# A Three-Part Binder on a Bacterial Protein Surface

The target is the bacterial UPF0145 protein GSU2791, and the binder is a minibinder of 75 residues. Structures and binding effects alike were computed, not measured, and any of them may be mistaken.

Target sequence: MIITTTPTIEGKRIVRYCGVVAGEAILGANLFKDLFANIRDMVGGRSATYERELQRARDIALRELEERAEELGATAVVGVDLDYEVMGQGNGMLMVSASGTAVVVE

Starting binder sequence: SRELRRQALEEAREVLEALERAARDPNATPFTFDPDDKDTIRELRRMVEAGDDFDVAAFARILLRLIDRLIERAQ

Here is the predicted structure of the unmutated complex.
Amino acid sequence: MIITTTPTIEGKRIVRYCGVVAGEAILGANLFKDLFANIRDMVGGRSATYERELQRARDIALRELEERAEELGATAVVGVDLDYEVMGQGNGMLMVSASGTAVVVE
Amino acid sequence: SRELRRQALEEAREVLEALERAARDPNATPFTFDPDDKDTIRELRRMVEAGDDFDVAAFARILLRLIDRLIERAQ
């Protein structure tokens, strides 16, 4: 299935709009202190561990988005956007979310 | 909760200082910073300097969007 940030796919025509689809992954239930320290270390080149965790969370969110689109009979998802939300009591959880428009293309 | 917010502001200052240093010195980081990234760093600085009105959730969201761009560019 084609998953793209663009609103259309070059060389293909959207023949059906199947609806909005989304996927989510929890990156971790971290206090902001630990989150910021991990990012600080990554930016300074001291650790790649958090980079891999962030990439994994994005992959999970995109996979879930694709599964939702498949359930709707879509052949592509266009206008895909990734975002981060802080939630939970005391804002102790971080979620990666993916959203897009499930479509049928020909 | 108040203690957690104060600790988060302290760590936000630390990560922001690391970003500012990395943006100025390409040898201090594996990442490349473009002008939009530098504008984002300036906004993060303004948020930290708001003091009593520091919104840690908004800071974290903007920071993570910046980090996402840096990681994607490095691949």

## The site

The target offers a largely nonpolar helical surface, with F32, L35, F36, I39, M42 and V43 among its residues. Positively charged K33, R40 and R58 lie at the same site, as do strand residues Y84, E85, V86 and L94, with negatively charged D83 nearby.

The starting binder met this surface with its first helix, a loop and its third helix. On helix 1, binder E11, A12 and V15 packed around target F36, and E11 also formed a salt bridge with target R40. In the loop, binder T29 hydrogen-bonded to the backbone of target V43, while F31 packed on M42 and V43. On helix 3, binder F59, A60, L63 and L64 covered nonpolar target residues, R65 paired with D83 and D68 with R58.

Each mutant below is compared with the working design, the best found up to that point.

## F31M

Scored against the target, the F31M mutant showed a predicted loss in affinity. Binder F31, in the loop, had packed on target M42 and V43. The model gave no trustworthy placement for M31, so its contacts cannot be compared. Methionine is nonpolar but lacks an aromatic ring, which may have made it a poorer partner here. F31 stayed.

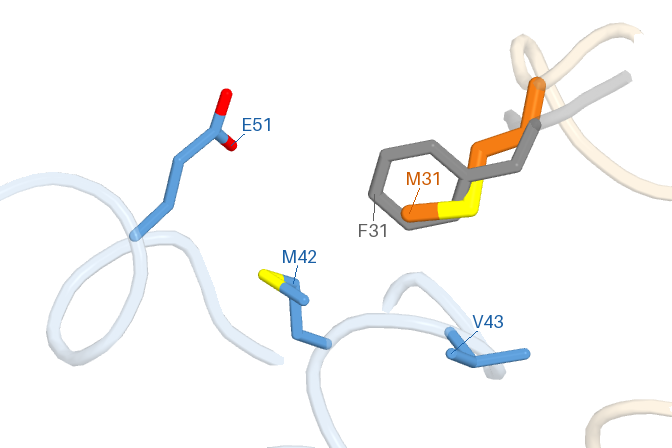
F31M in the binder loop, old side chain gray and new one orange, near target residues M42, V43 and E51 in blue. Each close-up shows one of several predicted models, with close polar atoms joined by dashes; the discussion ignores those that don't recur across predictions.

## V15R + A18G + F59Y

For V15R + A18G + F59Y, target affinity was predicted to be much lower than the working design's. On helix 1, binder V15 had packed on target F36, I39 and R40, while A18 lay only lightly against R40 and V43. On helix 3, F59 had packed on F36. The complex could not be modelled reliably with all three changes, and their effects cannot be separated. Placing R15 near target R40 probably did not help, since like charges repel. None was kept.

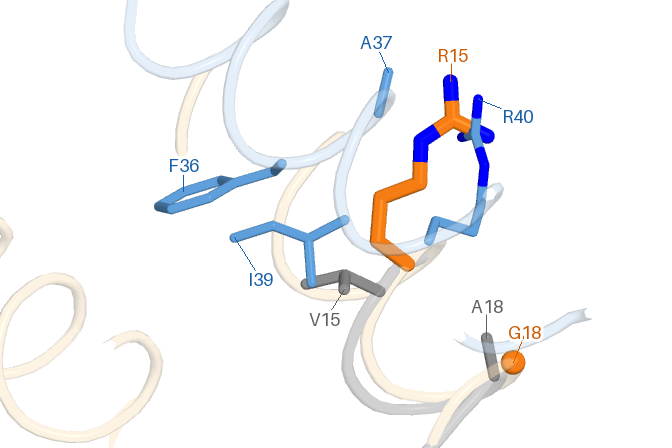
V15R and A18G on the binder's first helix, laid onto the earlier design's pose, near target F36, A37, I39 and R40.

## R61I

In silico, R61I raised affinity for the target by a large margin. Binder R61, on helix 3, had packed only on target Y84; I61 packed on Y84, E85, V86 and L94. Elsewhere, binder E14 came to pack on R40 and R65 gained a hydrogen bond to the backbone of Y84, while I67 and I71 lost their packing on M42. The broader contact at position 61 is a likely reason for the gain, though the shifts elsewhere may have shared in it. I61 entered the working design.

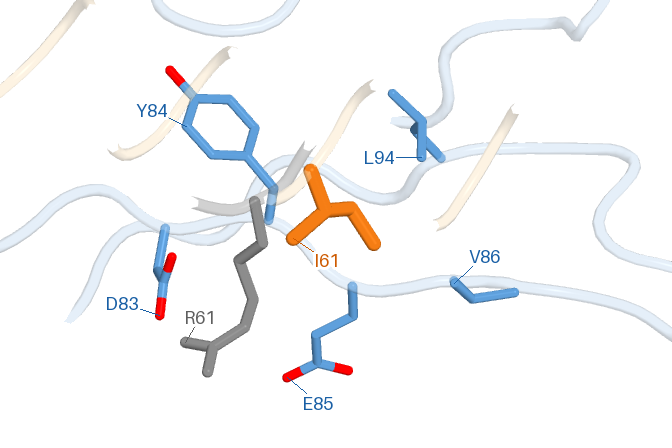
R61I on the binder's third helix, beside target D83, Y84, E85, V86 and L94.

## E14K + F59Q + D68A

In the E14K + F59Q + D68A mutant, the bond with the target was predicted to be far weaker than in the working design. Binder E14 had packed on target R40, and F59 on F36. D68 had done more: it formed a salt bridge with R58, hydrogen-bonded to Y50 and Y84, and packed on Y84. No dependable pose emerged for the mutant. Alanine can form neither the salt bridge nor the side-chain hydrogen bonds of D68, a plausible part of the loss, but the three changes were not tested apart. The working design was unchanged.

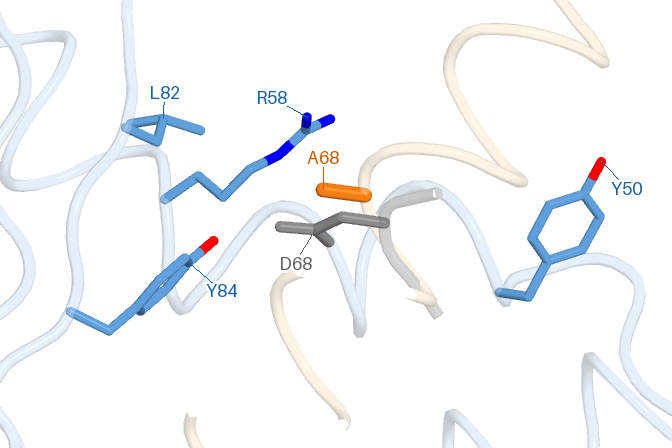
D68A on the binder's third helix, near target Y50, R58, L82 and Y84.

## L16V + A60V + I67V

With L16V + A60V + I67V made, the binder was expected to bind the target worse. Binder L16 had no steady target contact, and neither did V16. V60 kept the packing of A60 on target F32 and F36 and added V86; V67 kept I39 and added Y50. Against these gains, binder Q7 lost its packing on K33, V15 on I39 and V56 on F36. Those losses at unchanged positions may have outweighed the new contacts. All three original residues were retained.

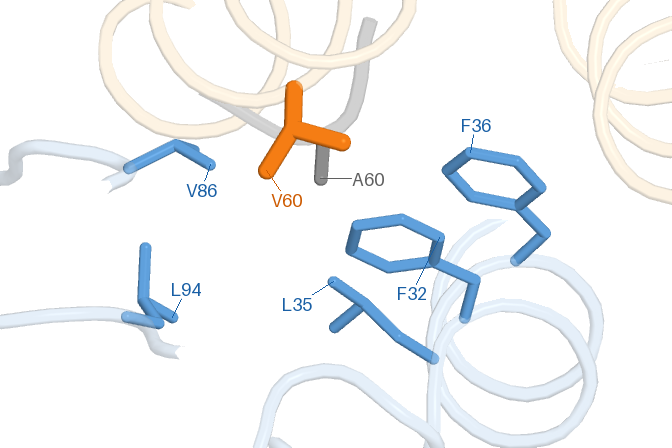
A60V on the binder's third helix, among target F32, L35, F36, V86 and L94.

## E11V + D55E + I71M

Scored against the target, E11V + D55E + I71M gave a large predicted loss in affinity. Binder V11 still packed on target K33 and F36, and added A37. E55 came only marginally near N91, where D55 had no steady contact, and M71 kept the packing on Y50 and added M42. Binder L4, A8 and I67 also gained packing, while Q7 lost K33 and V15 lost I39. Much of the nonpolar contact was therefore intact. One candidate reason is the loss of E11's negative charge near positively charged K33 and R40, though the changes came together. None was carried forward.

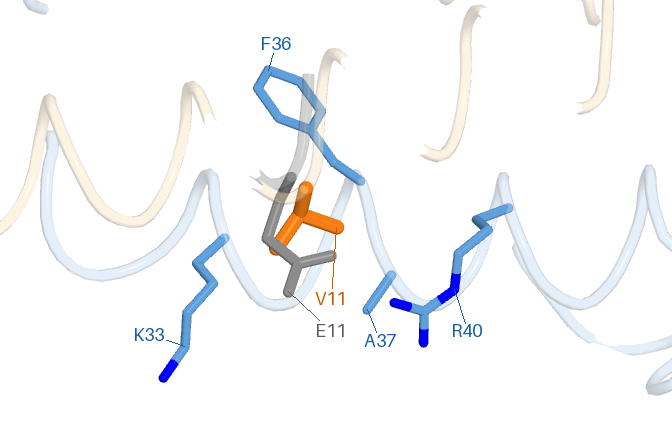
E11V on the binder's first helix, facing target K33, F36, A37 and R40.

## F31Y

The F31Y mutant's target affinity was predicted to be lower than the working design's. Binder Y31 kept the packing of F31 on target M42 and V43 and added a hydrogen bond to E51. Binder I67 and I71 also came to pack on M42. The contacts alone do not explain the loss; they would suggest the opposite. Tyrosine's added polar group may have carried a cost in this mostly nonpolar spot. F31 remained.

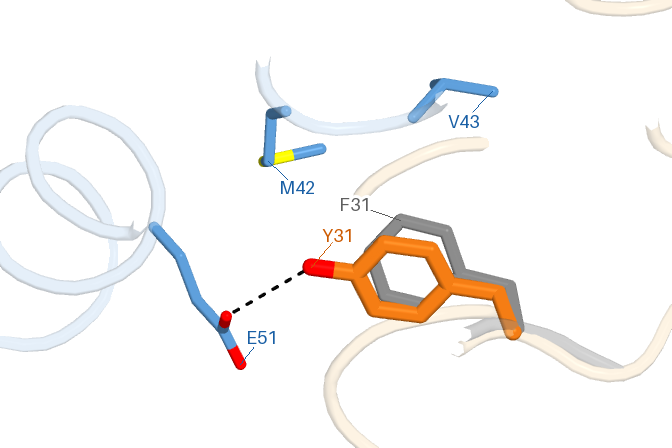
F31Y in the binder loop, with the old binder laid onto the new pose, near target M42, V43 and E51.

## P30W + L64Y + D68E

In silico, P30W + L64Y + D68E lowered affinity for the target sharply. Binder P30 had packed on target G45, L64 on L35 and Y84, and D68 had formed its salt bridge with R58 and hydrogen bonds to Y50 and Y84. The model could not settle the mutant at the site. D68E preserves the charge but lengthens the side chain, while the other two changes add considerable bulk. A poor fit is a reasonable inference, but no single change can be blamed. The earlier residues stayed.

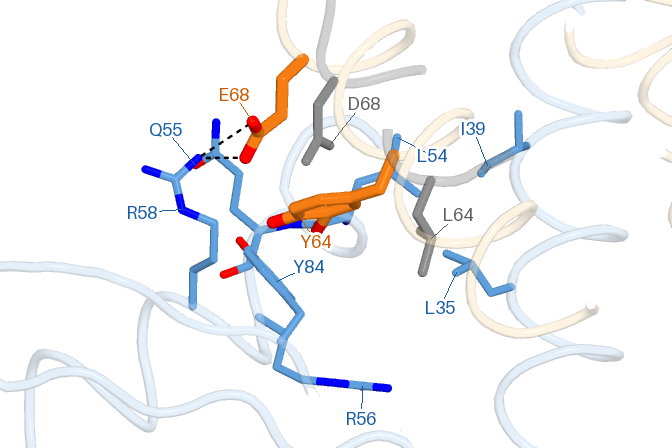
L64Y and D68E on the binder's third helix, near target L35, I39, L54, Q55, R56, R58 and Y84.

## R5F + T29S + I61R

In the R5F + T29S + I61R mutant, the bond with the target was predicted to be stronger than in the working design. Neither R5 nor F5 had a steady target contact. Binder S29 kept T29's hydrogen bond to the backbone of target V43. R61 packed on Y84, E85 and V86, hydrogen-bonded to the backbone of Y84 and formed a salt bridge with E85, giving up I61's contact with L94. Binder L4 gained packing on N30, while E14 lost R40 and R65 lost its bond to the Y84 backbone. The new polar contacts of R61 may have contributed, but the gain belongs to the three changes jointly. All three entered the working design.

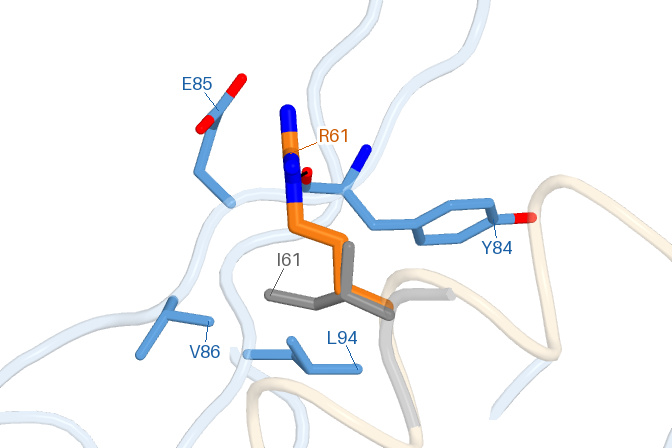
I61R on the binder's third helix, beside target Y84, E85, V86 and L94.

## R61L

With R61L made, the binder was expected to bind the target far worse. Binder L61 packed on target Y84, V86 and L94, but lost R61's salt bridge with E85 and its hydrogen bond to the Y84 backbone. A new salt bridge between binder E14 and R40 did not make up the difference. Leucine cannot form either polar contact, the likeliest reason for the loss. Because this was a single change, it shows R61 to be preferred over leucine in this design. R61 stayed.

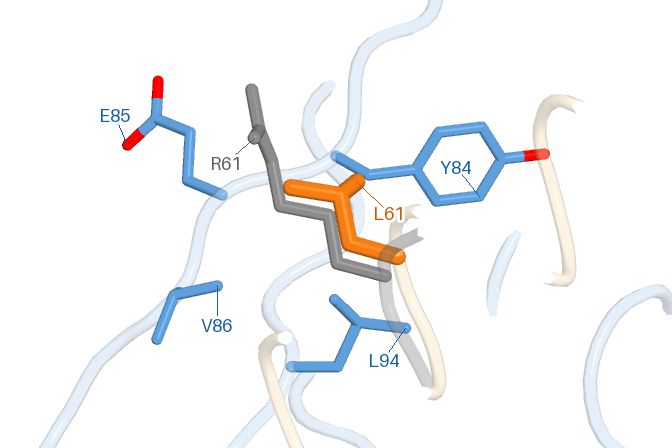
R61L on the binder's third helix, beside target Y84, E85, V86 and L94.

## S29I

Scored against the target, S29I showed a large predicted loss in affinity. Binder S29 had hydrogen-bonded to the backbone of target V43, whereas I29 had no steady contact. Binder P30 also lost its packing on G45, and R61 its salt bridge with E85, despite new packing by E11 on A37 and I67 on M42. Isoleucine's side chain cannot form a hydrogen bond, which probably accounts for some of the loss. S29 was retained.

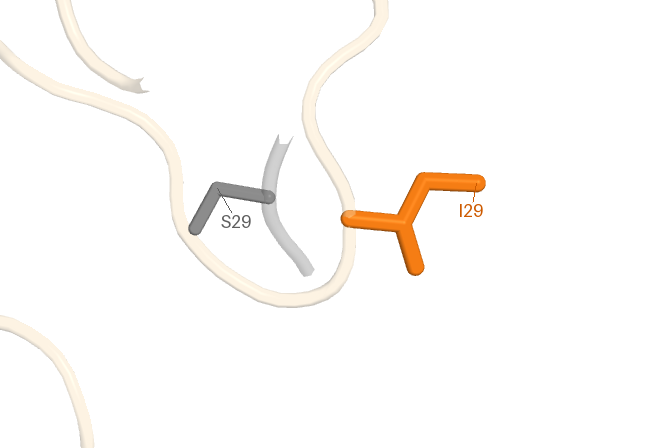
S29I in the binder loop, with the old binder laid onto the new pose and no target residue close enough to be drawn.

## F59I

The F59I mutant's affinity for the target was predicted to be much lower than the working design's. Binder F59 had packed on target F36, which I59 only grazed. Binder F5 gained packing on A29 and F32, and L4 on A29, but Q7 lost K33, P30 lost G45 and F31 lost V43. Isoleucine is smaller and has no aromatic ring, so it probably filled the space beside F36 less well. F59 stayed in place.

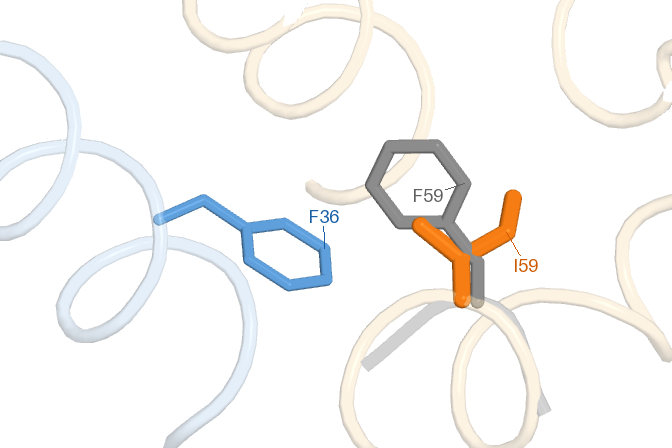
F59I on the binder's third helix, facing target F36.

## E14W + L63W + D68M

In silico, E14W + L63W + D68M greatly lowered affinity for the target. Binder E14 had lain only lightly against target R40, L63 had packed on F36 and I39, and D68 had bonded to R58, Y50 and Y84. The mutant's pose was too uncertain to interpret. Methionine has no charge with which to pair with R58, a likely contributor, though the two bulky tryptophans may also have mattered. The working design was left as it was.

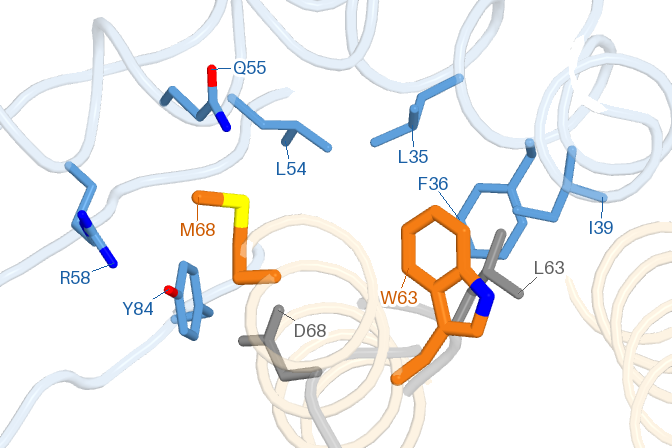
L63W and D68M on the binder's third helix, near target L35, F36, I39, L54, Q55, R58 and Y84.

## Q7E

In the Q7E mutant, the bond with the target was predicted to be about as strong as in the working design. Binder Q7, on helix 1, had packed on target K33, and E7 did the same. A negative charge near a lysine might be expected to help, but no salt bridge appeared in the model, which fits the lack of change. Q7 was kept.

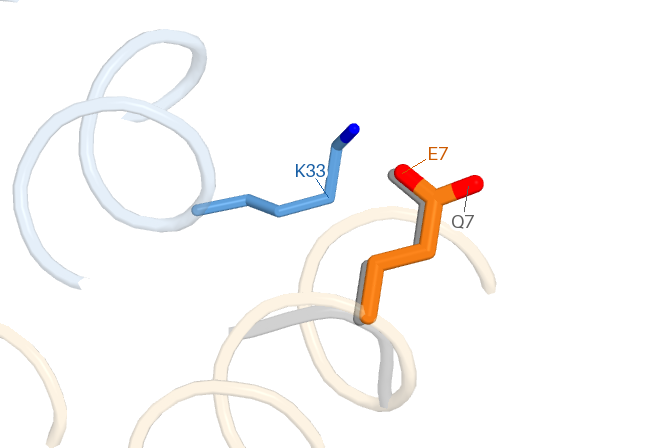
Q7E on the binder's first helix, beside target K33.

## A8M + E11Y + A18F

With A8M + E11Y + A18F made, the binder was expected to bind the target far worse. Binder A8 had lain close to target F32, K33 and F36 without packing firmly, and A18 had been similarly placed near R40 and V43. E11 had packed on K33 and F36 and formed a salt bridge with R40. No reliable pose was found for the mutant. Three larger side chains on one helix may have been too bulky for the interface, but their shares cannot be told apart. None was adopted.

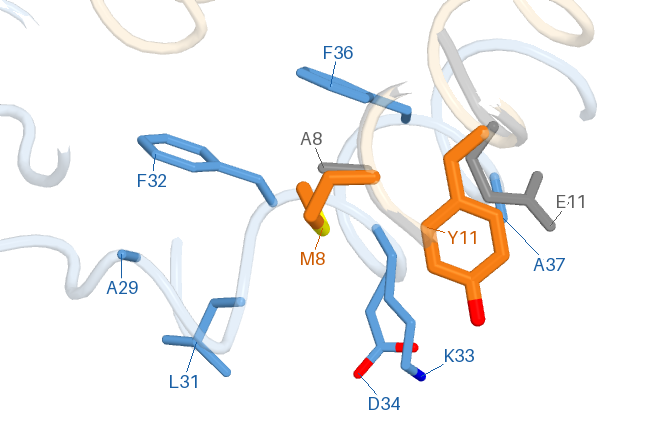
A8M and E11Y on the binder's first helix, laid onto the earlier design's pose, near target A29, L31, F32, K33, D34, F36 and A37.

## L4M + F31W + R61E

Scored against the target, L4M + F31W + R61E gave a large predicted loss in affinity. Binder M4 lost L4's packing on target N30. W31 packed on M42 and V43 and hydrogen-bonded to the V43 backbone, but S29 lost its own bond there. E61 still packed on Y84, E85 and V86 and hydrogen-bonded to the V86 backbone, while R61's salt bridge with E85 was gone. Two negative charges at E61 and E85 would repel, a probable part of the loss, although the changes were not separated. The working design stood.

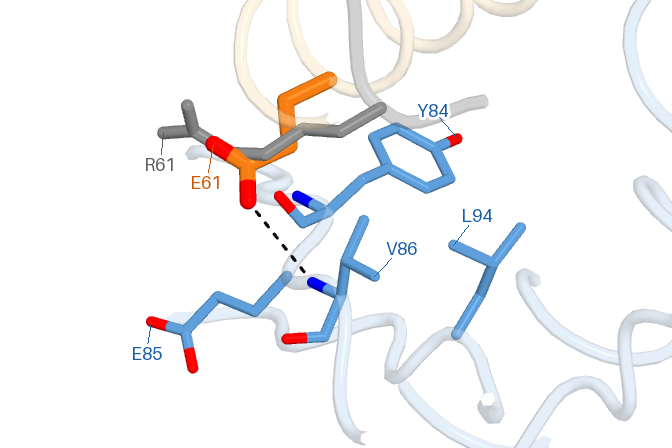
R61E on the binder's third helix, beside target Y84, E85, V86 and L94.

## The final design

The overall best was the mutant that brought in F5, S29 and R61. Since position 61 had returned to its original arginine, the final binder differs from the starting one only by R5F + T29S. It was predicted to bind far better than the start, but how the two changes share that gain is unresolved.

Final binder sequence: SRELFRQALEEAREVLEALERAARDPNASPFTFDPDDKDTIRELRRMVEAGDDFDVAAFARILLRLIDRLIERAQ

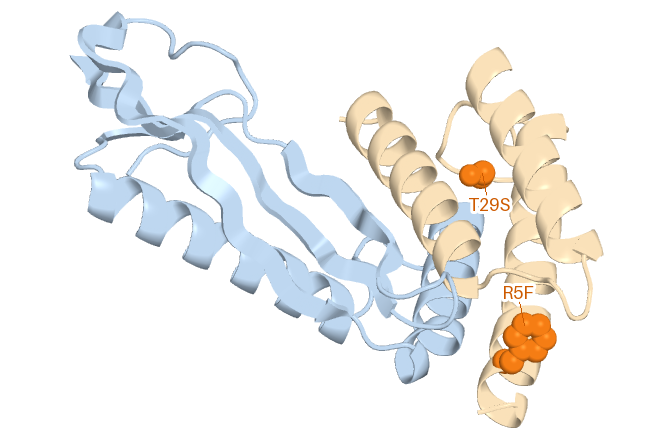
The whole final complex, target pale blue and binder pale orange, with the changed side chains F5 and S29 as orange spheres.

## What this target wants from a binder

The predictions favor a nonpolar core framed by well-placed polar contacts. At the core, binder A12, V56, F59 and A60 pack around target F36. F59 has the clearest support, since isoleucine alone there was costly. In the loop, phenylalanine is favored at position 31: methionine and tyrosine each fared worse alone, and tryptophan failed in company.

Binder position 29 needs a small side chain able to hydrogen-bond to the backbone of target V43. Serine and threonine both did so, and isoleucine did not. Position 61 depends on its surroundings. Isoleucine improved on arginine in the starting design, yet in the later one arginine, reaching target E85 and the Y84 backbone, was strongly preferred over leucine.

Negative charge suits binder E11, near target K33 and R40, and D68, near R58. Every mutant that altered either residue was predicted to be much worse, but always alongside other changes, so these lessons are less certain. Position 7 tolerates glutamine or glutamate.

The predictions advise against removing the polar partners of R58 and E85, shrinking the aromatic group beside F36, or adding several bulky side chains at once.